A binder to this site had to cover hydrophobic side chains on several helices while accommodating the acidic residues among them, since burying a carboxylate without a polar partner is costly. The target was a trigger factor C-terminal domain-containing protein from Candidatus Sungbacteria, and the binder was a nanobody.

Target sequence: MDIAKITDAFRTNIIEELGLEILPDEQKLRLLDKMASLAETRLMIRVGEKLSEAERAEFSNLMTEGDSEKIFAWLAGHGINVEEWLLEEVARLKSELQEQAKAVD

Starting nanobody: QVQLQQSGGGLVQAGGSLRLSCAASGRTSDIKGMGWFRQAPGKEREFVGGINVSSGNTTYADSVRGRFTISRDDAKATVYLQMNSLKPEDTAVYYCATSSSWLFFKGGEGIGIWGQGTQVTVSS

All structures and binding outcomes here were computer predictions, and none was measured. Numbering runs sequentially along each chain and follows no antibody scheme. Each variant was compared with the parent sequence, the best design up to that point.

## Variant 1: positions 101 and 107

The replacements, both in CDR3, were serine 101 to asparagine and glycine 107 to tyrosine. Ser101 had rested against target Ala36 and hydrogen-bonded to Glu40, while Gly107 had grazed target Ile3, Ala4 and Thr7. Predicted binding was much weaker. No reliable bound structure emerged, so the contacts offered no explanation.

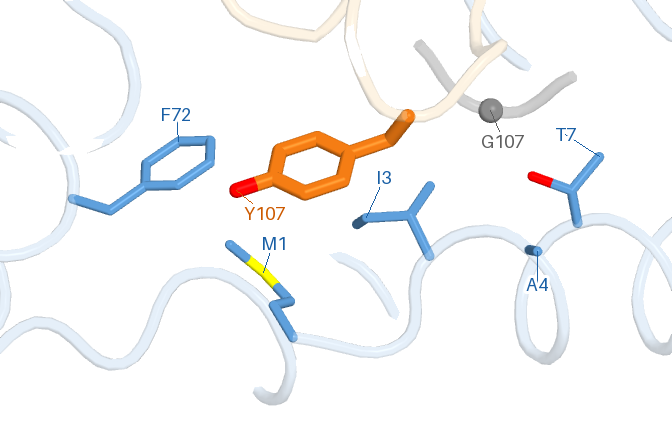
Glycine 107 to tyrosine near target Ile3, Thr7 and Phe72, with the old residue gray, the new orange and the target's blue. Only one of the repeated predictions is pictured each time, with dashes for its possible hydrogen bonds; only those that persist from model to model count as bonds in the text.

## Variant 2: positions 101 and 112

Serine 101 to glutamine altered the same partner of target Glu40, and glycine 112 to leucine changed a CDR3 residue skimming target Leu29 and Asp33. This variant was predicted to bind far worse. Either longer side chain may have crowded the target helix.

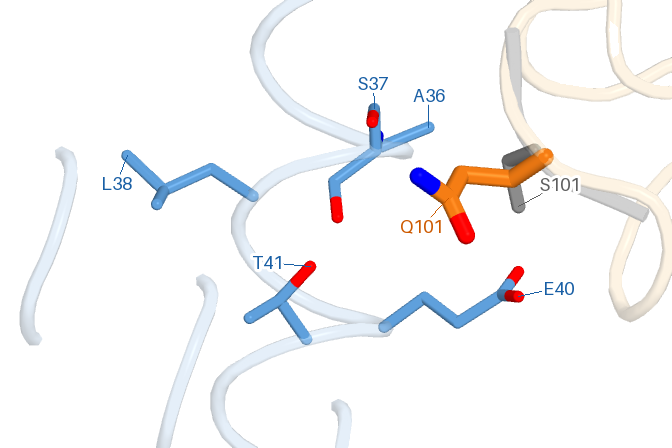
Serine 101 to glutamine, overlaid on the parent pose near target Ala36, Ser37 and Glu40.

## Variant 3: positions 102 and 111

CDR3 received tryptophan 102 to phenylalanine and isoleucine 111 to valine. Trp102 had lain against target Gly66, hydrogen-bonding to its backbone, and Ile111 had contacted target Thr7, Leu32, Asp33 and Ala36. The pair was expected to reduce affinity sharply. Phenylalanine lacks the indole NH donor and valine covers less surface, so either could have contributed.

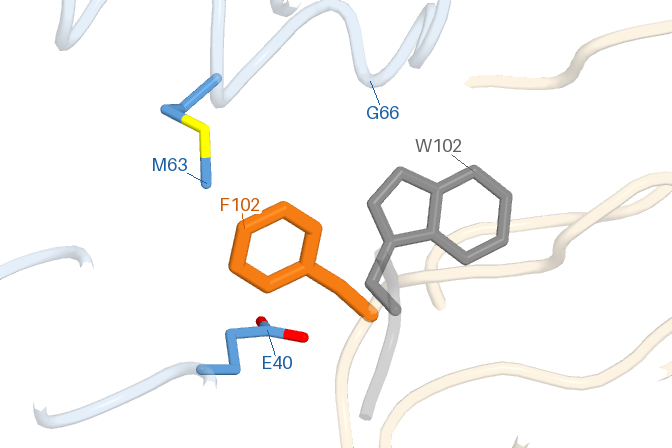
Tryptophan 102 to phenylalanine, overlaid on the parent pose near target Glu40, Met63 and Gly66.

## Variant 4: positions 57 and 104

Asparagine 57 to tyrosine in CDR2 accompanied phenylalanine 104 to histidine in CDR3. Asn57 had hydrogen-bonded to the backbone of target Glu65, and Phe104 had nestled among target Ile6, Phe10, Ala36 and Leu86. The result was expected to be a much weaker binder. A polar imidazole probably suited that hydrophobic patch poorly, though Tyr57 may also have mattered.

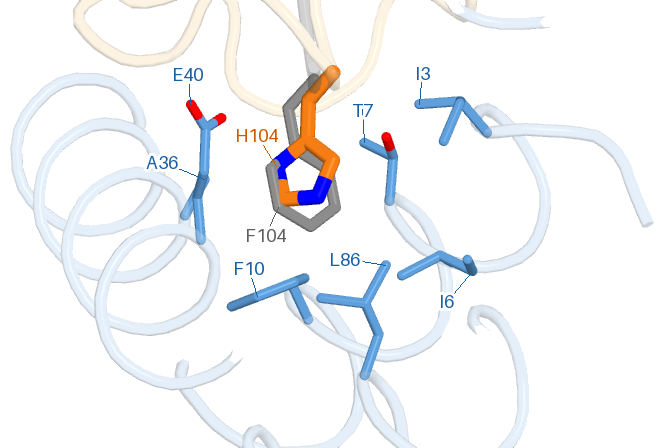
Phenylalanine 104 to histidine, overlaid on the parent pose near target Ile6, Phe10 and Leu86.

## Variant 5: positions 107 and 113

Glycine 107 to tyrosine was paired with isoleucine 113 to arginine, also in CDR3. Gly107 had scarcely reached the target's first helix, and Ile113 had leaned on target Arg30. Predicted binding was stronger, and this became the parent sequence.

Tyr107 lay against target Ile3 and Glu83, hydrogen-bonding to the latter, while Arg113 formed a salt bridge with target Glu26. Binder Arg65 paired with target Glu69, and binder Phe104 reached target Ala39 and Val90, although binder Gln1, Ser99 and Ile111 lost contacts. Added ring packing and better charge matching were both plausible causes.

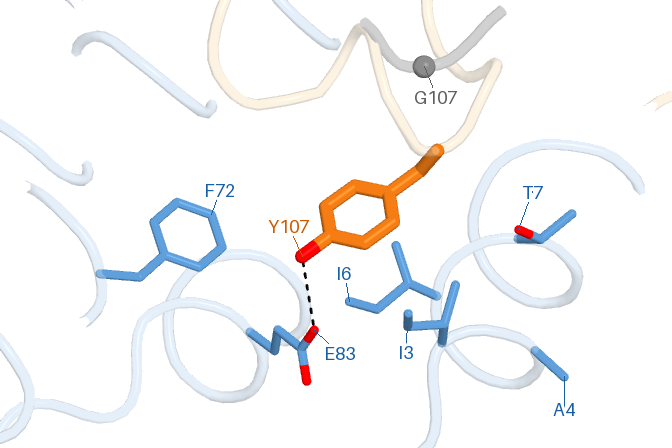
Glycine 107 to tyrosine near target Ile3, Phe72 and Glu83.

## Variant 6: positions 59 and 103

Next came threonine 59 to glutamine in CDR2 and leucine 103 to asparagine in CDR3. Thr59 had brushed target Ser68 and Glu69, while Leu103 had pressed against target Glu40 and hydrogen-bonded to it through the binder backbone. These replacements were predicted to weaken binding greatly. Asparagine could keep a backbone bond, so the loss of leucine's nonpolar bulk seemed a likelier cause.

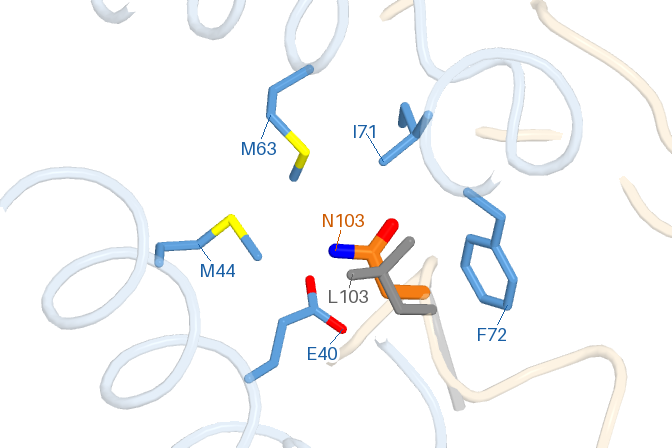
Leucine 103 to asparagine, overlaid on the parent pose near target Glu40, Met63 and Phe72.

## Variant 7: positions 109 and 111

This variant combined glutamate 109 to aspartate with isoleucine 111 to proline in CDR3. Glu109 had contacted target Thr7, Phe10 and Arg11, with a hydrogen bond to the threonine and a salt bridge to the arginine. Ile111 had only grazed target Leu29 and Asp33. Predicted binding was far weaker. Proline may have distorted the loop, though its effect could not be separated from aspartate's.

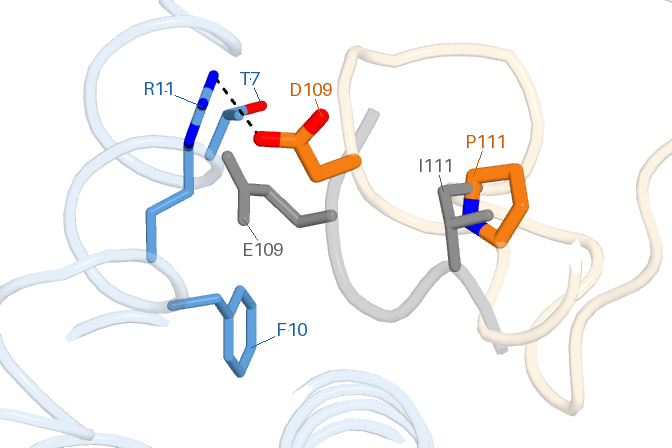
Glutamate 109 to aspartate and isoleucine 111 to proline, with target Thr7, Phe10 and Arg11.

## Variant 8: positions 100 and 103

Serine 100 to arginine changed a CDR3 residue that had hydrogen-bonded to target Asp33 through both backbone and hydroxyl. Leucine 103 to histidine changed the residue lying on target Glu40. The variant was predicted to bind much worse. Despite its complementary charge, arginine may not have fitted serine's space, and histidine may have been too polar.

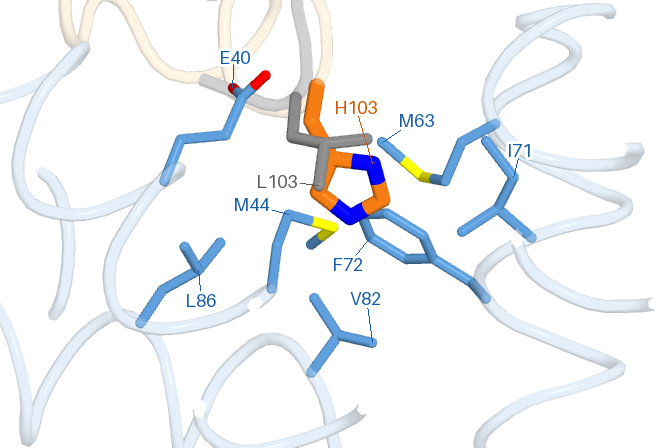
Leucine 103 to histidine, overlaid on the parent pose near target Glu40, Ile71 and Phe72.

## Variant 9: positions 107 and 112

The replacements were tyrosine 107 to histidine and glycine 112 to asparagine. Tyr107 had engaged target Ile3 and Glu83, and Gly112 had sat just within reach of target Leu29 and Asp33. Together they were expected to reduce affinity substantially, perhaps because histidine had less reach or position 112 had little room.

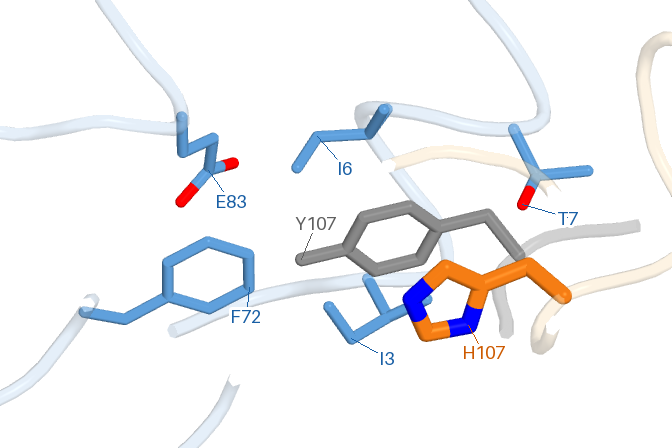
Tyrosine 107 to histidine near target Ile3, Phe72 and Glu83.

## Variant 10: positions 102 and 109

Tryptophan 102 to phenylalanine was combined with glutamate 109 to aspartate. Trp102 had hydrogen-bonded to target Gly66 and, through its own backbone, to Glu40. Glu109 had lain along target Thr7, Phe10 and Arg11. This was expected to be a far weaker binder. Both variants with Phe102 had now fared poorly, which suggested a role for the indole without isolating it.

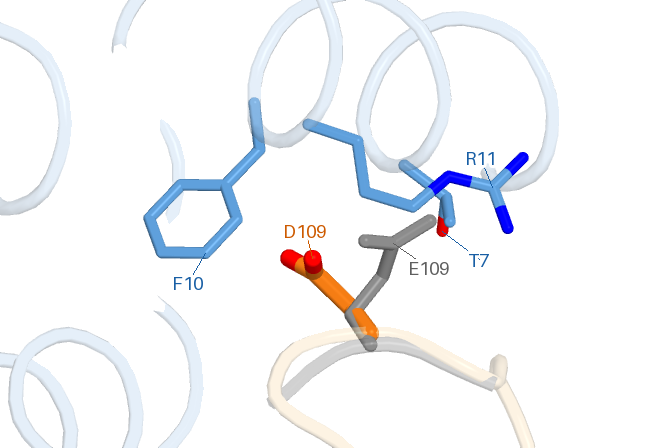
Glutamate 109 to aspartate near target Thr7, Phe10 and Arg11.

## Variant 11: positions 101 and 110

Serine 101 to arginine came with glycine 110 to alanine in CDR3. Ser101 had contacted target Ala36 and Glu40, and Gly110 had lightly touched target Phe10, Leu32, Asp33 and Ala36. The pair was predicted to weaken binding severely. Crowding by the long arginine seemed more likely than trouble from one added methyl group.

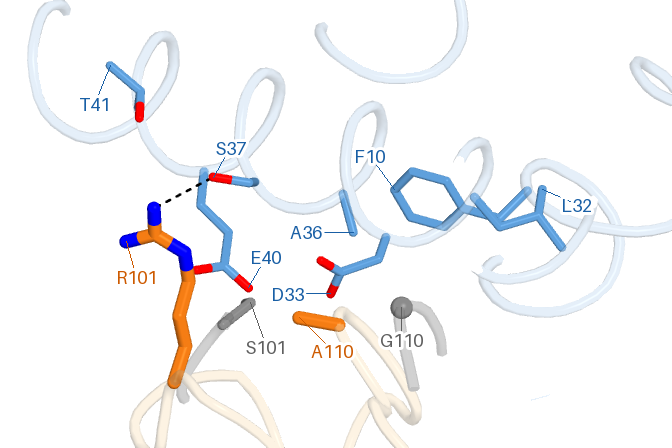
Serine 101 to arginine and glycine 110 to alanine near target Phe10, Ala36 and Glu40.

## Variant 12: positions 100 and 104

Here serine 100 to asparagine joined phenylalanine 104 to valine. Ser100 had hydrogen-bonded to target Asp33, and Phe104 had spanned target Ile6, Phe10, Ala36, Ala39, Leu86 and Val90. Predicted binding was much weaker. Valine was probably too short to cover that patch, and asparagine may have disturbed the bonds to the aspartate.

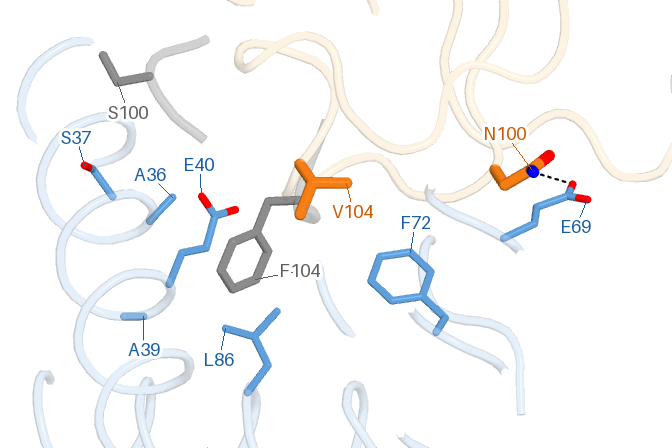
Phenylalanine 104 to valine and serine 100 to asparagine, with target Ala36, Ala39 and Leu86.

## Variant 13: positions 58 and 110

Threonine 58 to proline changed a CDR2 residue with no persistent target contact. Glycine 110 to leucine changed one that had hovered by target Phe10, Leu32, Asp33 and Ala36. The variant was predicted to bind better, and both replacements entered the parent sequence.

Leu110 settled against target Thr7, Phe10 and Ala36. Binder Ser55 shifted from target Glu65 to Thr64, whose backbone also bonded to binder Asn57, while binder Arg65 lost its salt bridge. Leucine plausibly filled a hydrophobic gap, but proline may have helped by reshaping CDR2.

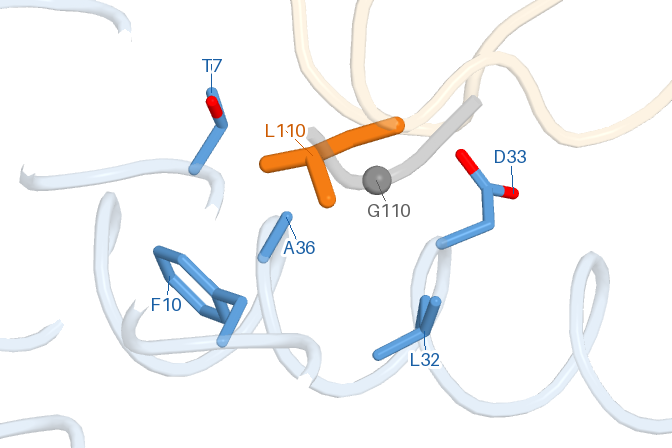
Glycine 110 to leucine near target Thr7, Phe10 and Ala36.

## Variant 14: positions 52 and 107

Asparagine 52 to tryptophan in CDR2 accompanied tyrosine 107 to tryptophan. Asn52 had just reached target Met63, and Tyr107 by now rested on target Ile3 and Phe72. The replacements were expected to reduce affinity greatly. Either indole may have been too bulky for its site.

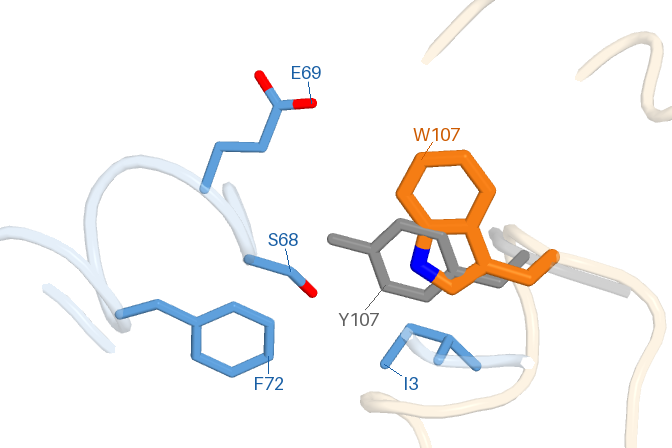
Tyrosine 107 to tryptophan near target Ile3, Ser68 and Phe72.

## Variant 15: positions 57 and 110

This variant carried asparagine 57 to alanine and leucine 110 to glutamine. Asn57 had bonded to the backbone of target Thr64, and Leu110 had covered target Thr7, Phe10 and Ala36. It was predicted to bind far worse. Losing an amide hydrogen bond and placing an amide on a largely nonpolar surface could each have been costly.

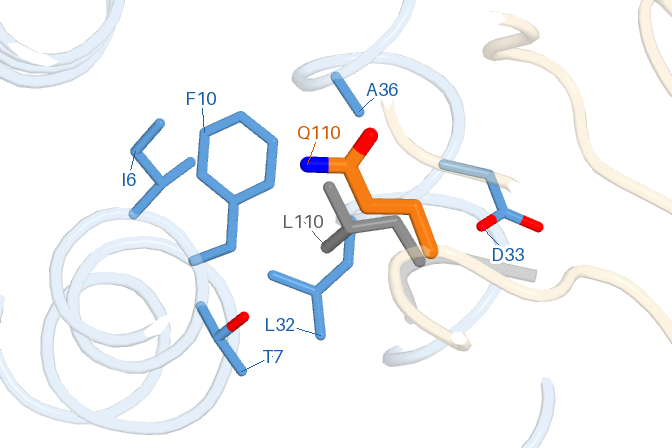
Leucine 110 to glutamine near target Thr7, Phe10 and Ala36.

## Variant 16: positions 106 and 110

Lysine 106 to glutamate reversed a CDR3 charge that had paired with target Glu69, and leucine 110 to glycine removed the side chain beside target Phe10. Predicted binding was far weaker. Repulsion between the glutamates probably compounded the lost packing, since earlier parent sequences had tolerated Gly110.

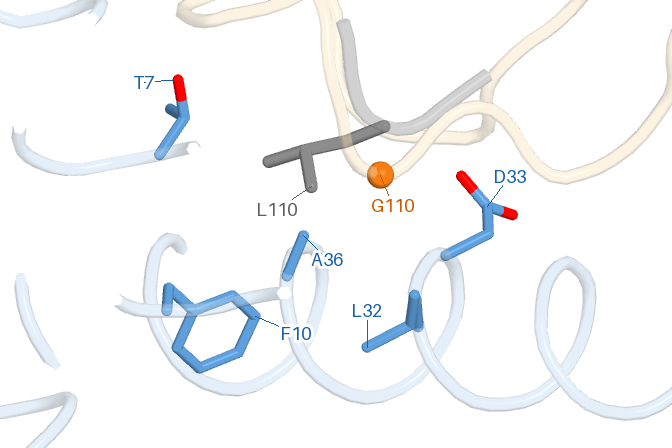
Leucine 110 to glycine near target Thr7, Phe10 and Ala36.

## Variant 17: positions 104 and 112

Phenylalanine 104 to tyrosine was paired with glycine 112 to threonine. Phe104 had contacted target Ile6 and Leu86, and Gly112 had skimmed target Leu29 and Asp33. The result was expected to be a much weaker binder. A buried hydroxyl or the loss of glycine's backbone freedom might have been responsible.

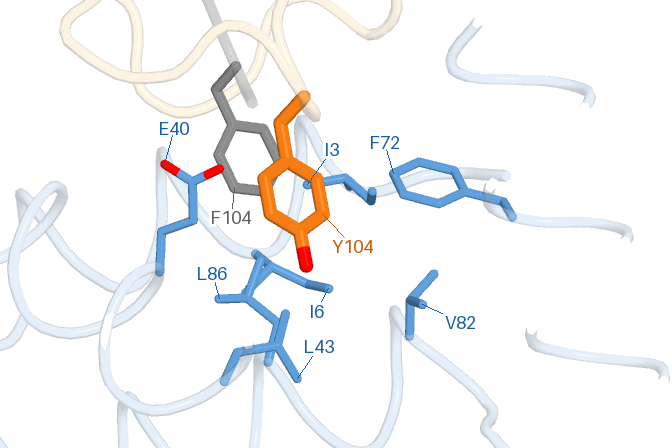
Phenylalanine 104 to tyrosine near target Ile6, Leu43 and Leu86.

## Variant 18: positions 101 and 109

Serine 101 to asparagine was combined with glutamate 109 to aspartate. Ser101 had still contacted target Ala36 and Glu40, whereas Glu109 by now only leaned on target Thr7. The pair was predicted to strengthen binding greatly and was kept.

Asn101 hydrogen-bonded to target Asp33 through backbone and side chain and lay against Ala36 and Ser37. Asp109 hydrogen-bonded to target Thr7. Binder Trp102 regained its backbone bond to target Glu40, and binder Leu103 and Phe104 met target Met63 and Ala36, respectively. The new polar bonds may have seated the loop more closely. Both replacements had appeared in variants with much weaker predicted binding, so their value apparently depended on the surrounding sequence.

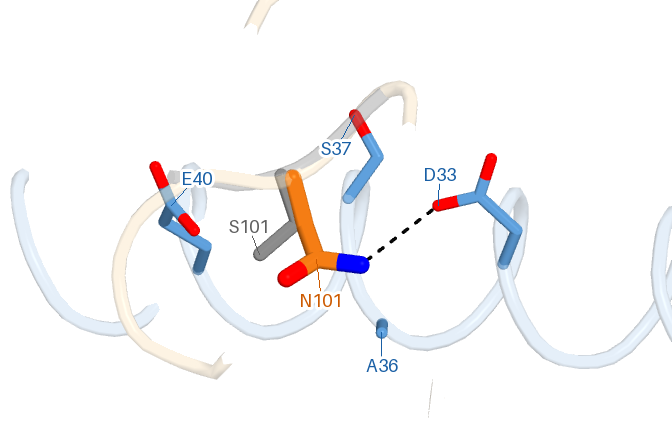
Serine 101 to asparagine near target Asp33, Ala36, Ser37 and Glu40.

## The resulting design

Variant 18 was the best overall, with a confidently modelled interface and far stronger predicted binding than the starting nanobody. It carried Pro58, Asn101, Tyr107, Asp109, Leu110 and Arg113.

Final nanobody: QVQLQQSGGGLVQAGGSLRLSCAASGRTSDIKGMGWFRQAPGKEREFVGGINVSSGNPTYADSVRGRFTISRDDAKATVYLQMNSLKPEDTAVYYCATSSNWLFFKYGDLIGRWGQGTQVTVSS

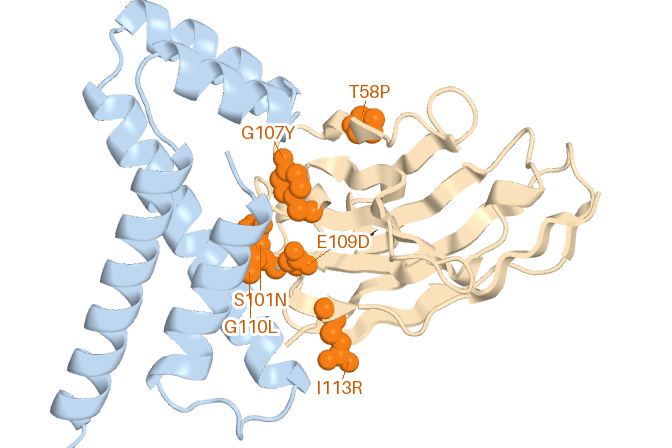
The final complex, with the target pale blue, the binder pale orange and the replaced side chains as orange spheres.

The predictions favored an interface carried by CDR3, with hydrophobic residues of suitable size at its center. Binder Leu103 met target Met63, Ile71 and Phe72, binder Phe104 met target Ala36 and Leu86, and binder Tyr107 and Leu110 covered target Ile3 and Phe10, respectively.

Around these they favored closely fitted polar groups: Ser100 and Asn101 for target Asp33, Asp109 for target Thr7, the loop backbone for target Glu40, and Ser55, Asn57 and Trp102 for the target backbone. Positive charges at binder positions 106 and 113 matched target Glu69 and Glu26.

They disfavored variants with polar side chains at binder positions 103, 104 or 110, long ones at 100 or 101, smaller ones at 102 or 104, histidine or tryptophan at 107, an acid at 106, or replacements of Ile111 or Gly112. Because replacements always came in pairs, each of these preferences remained an inference.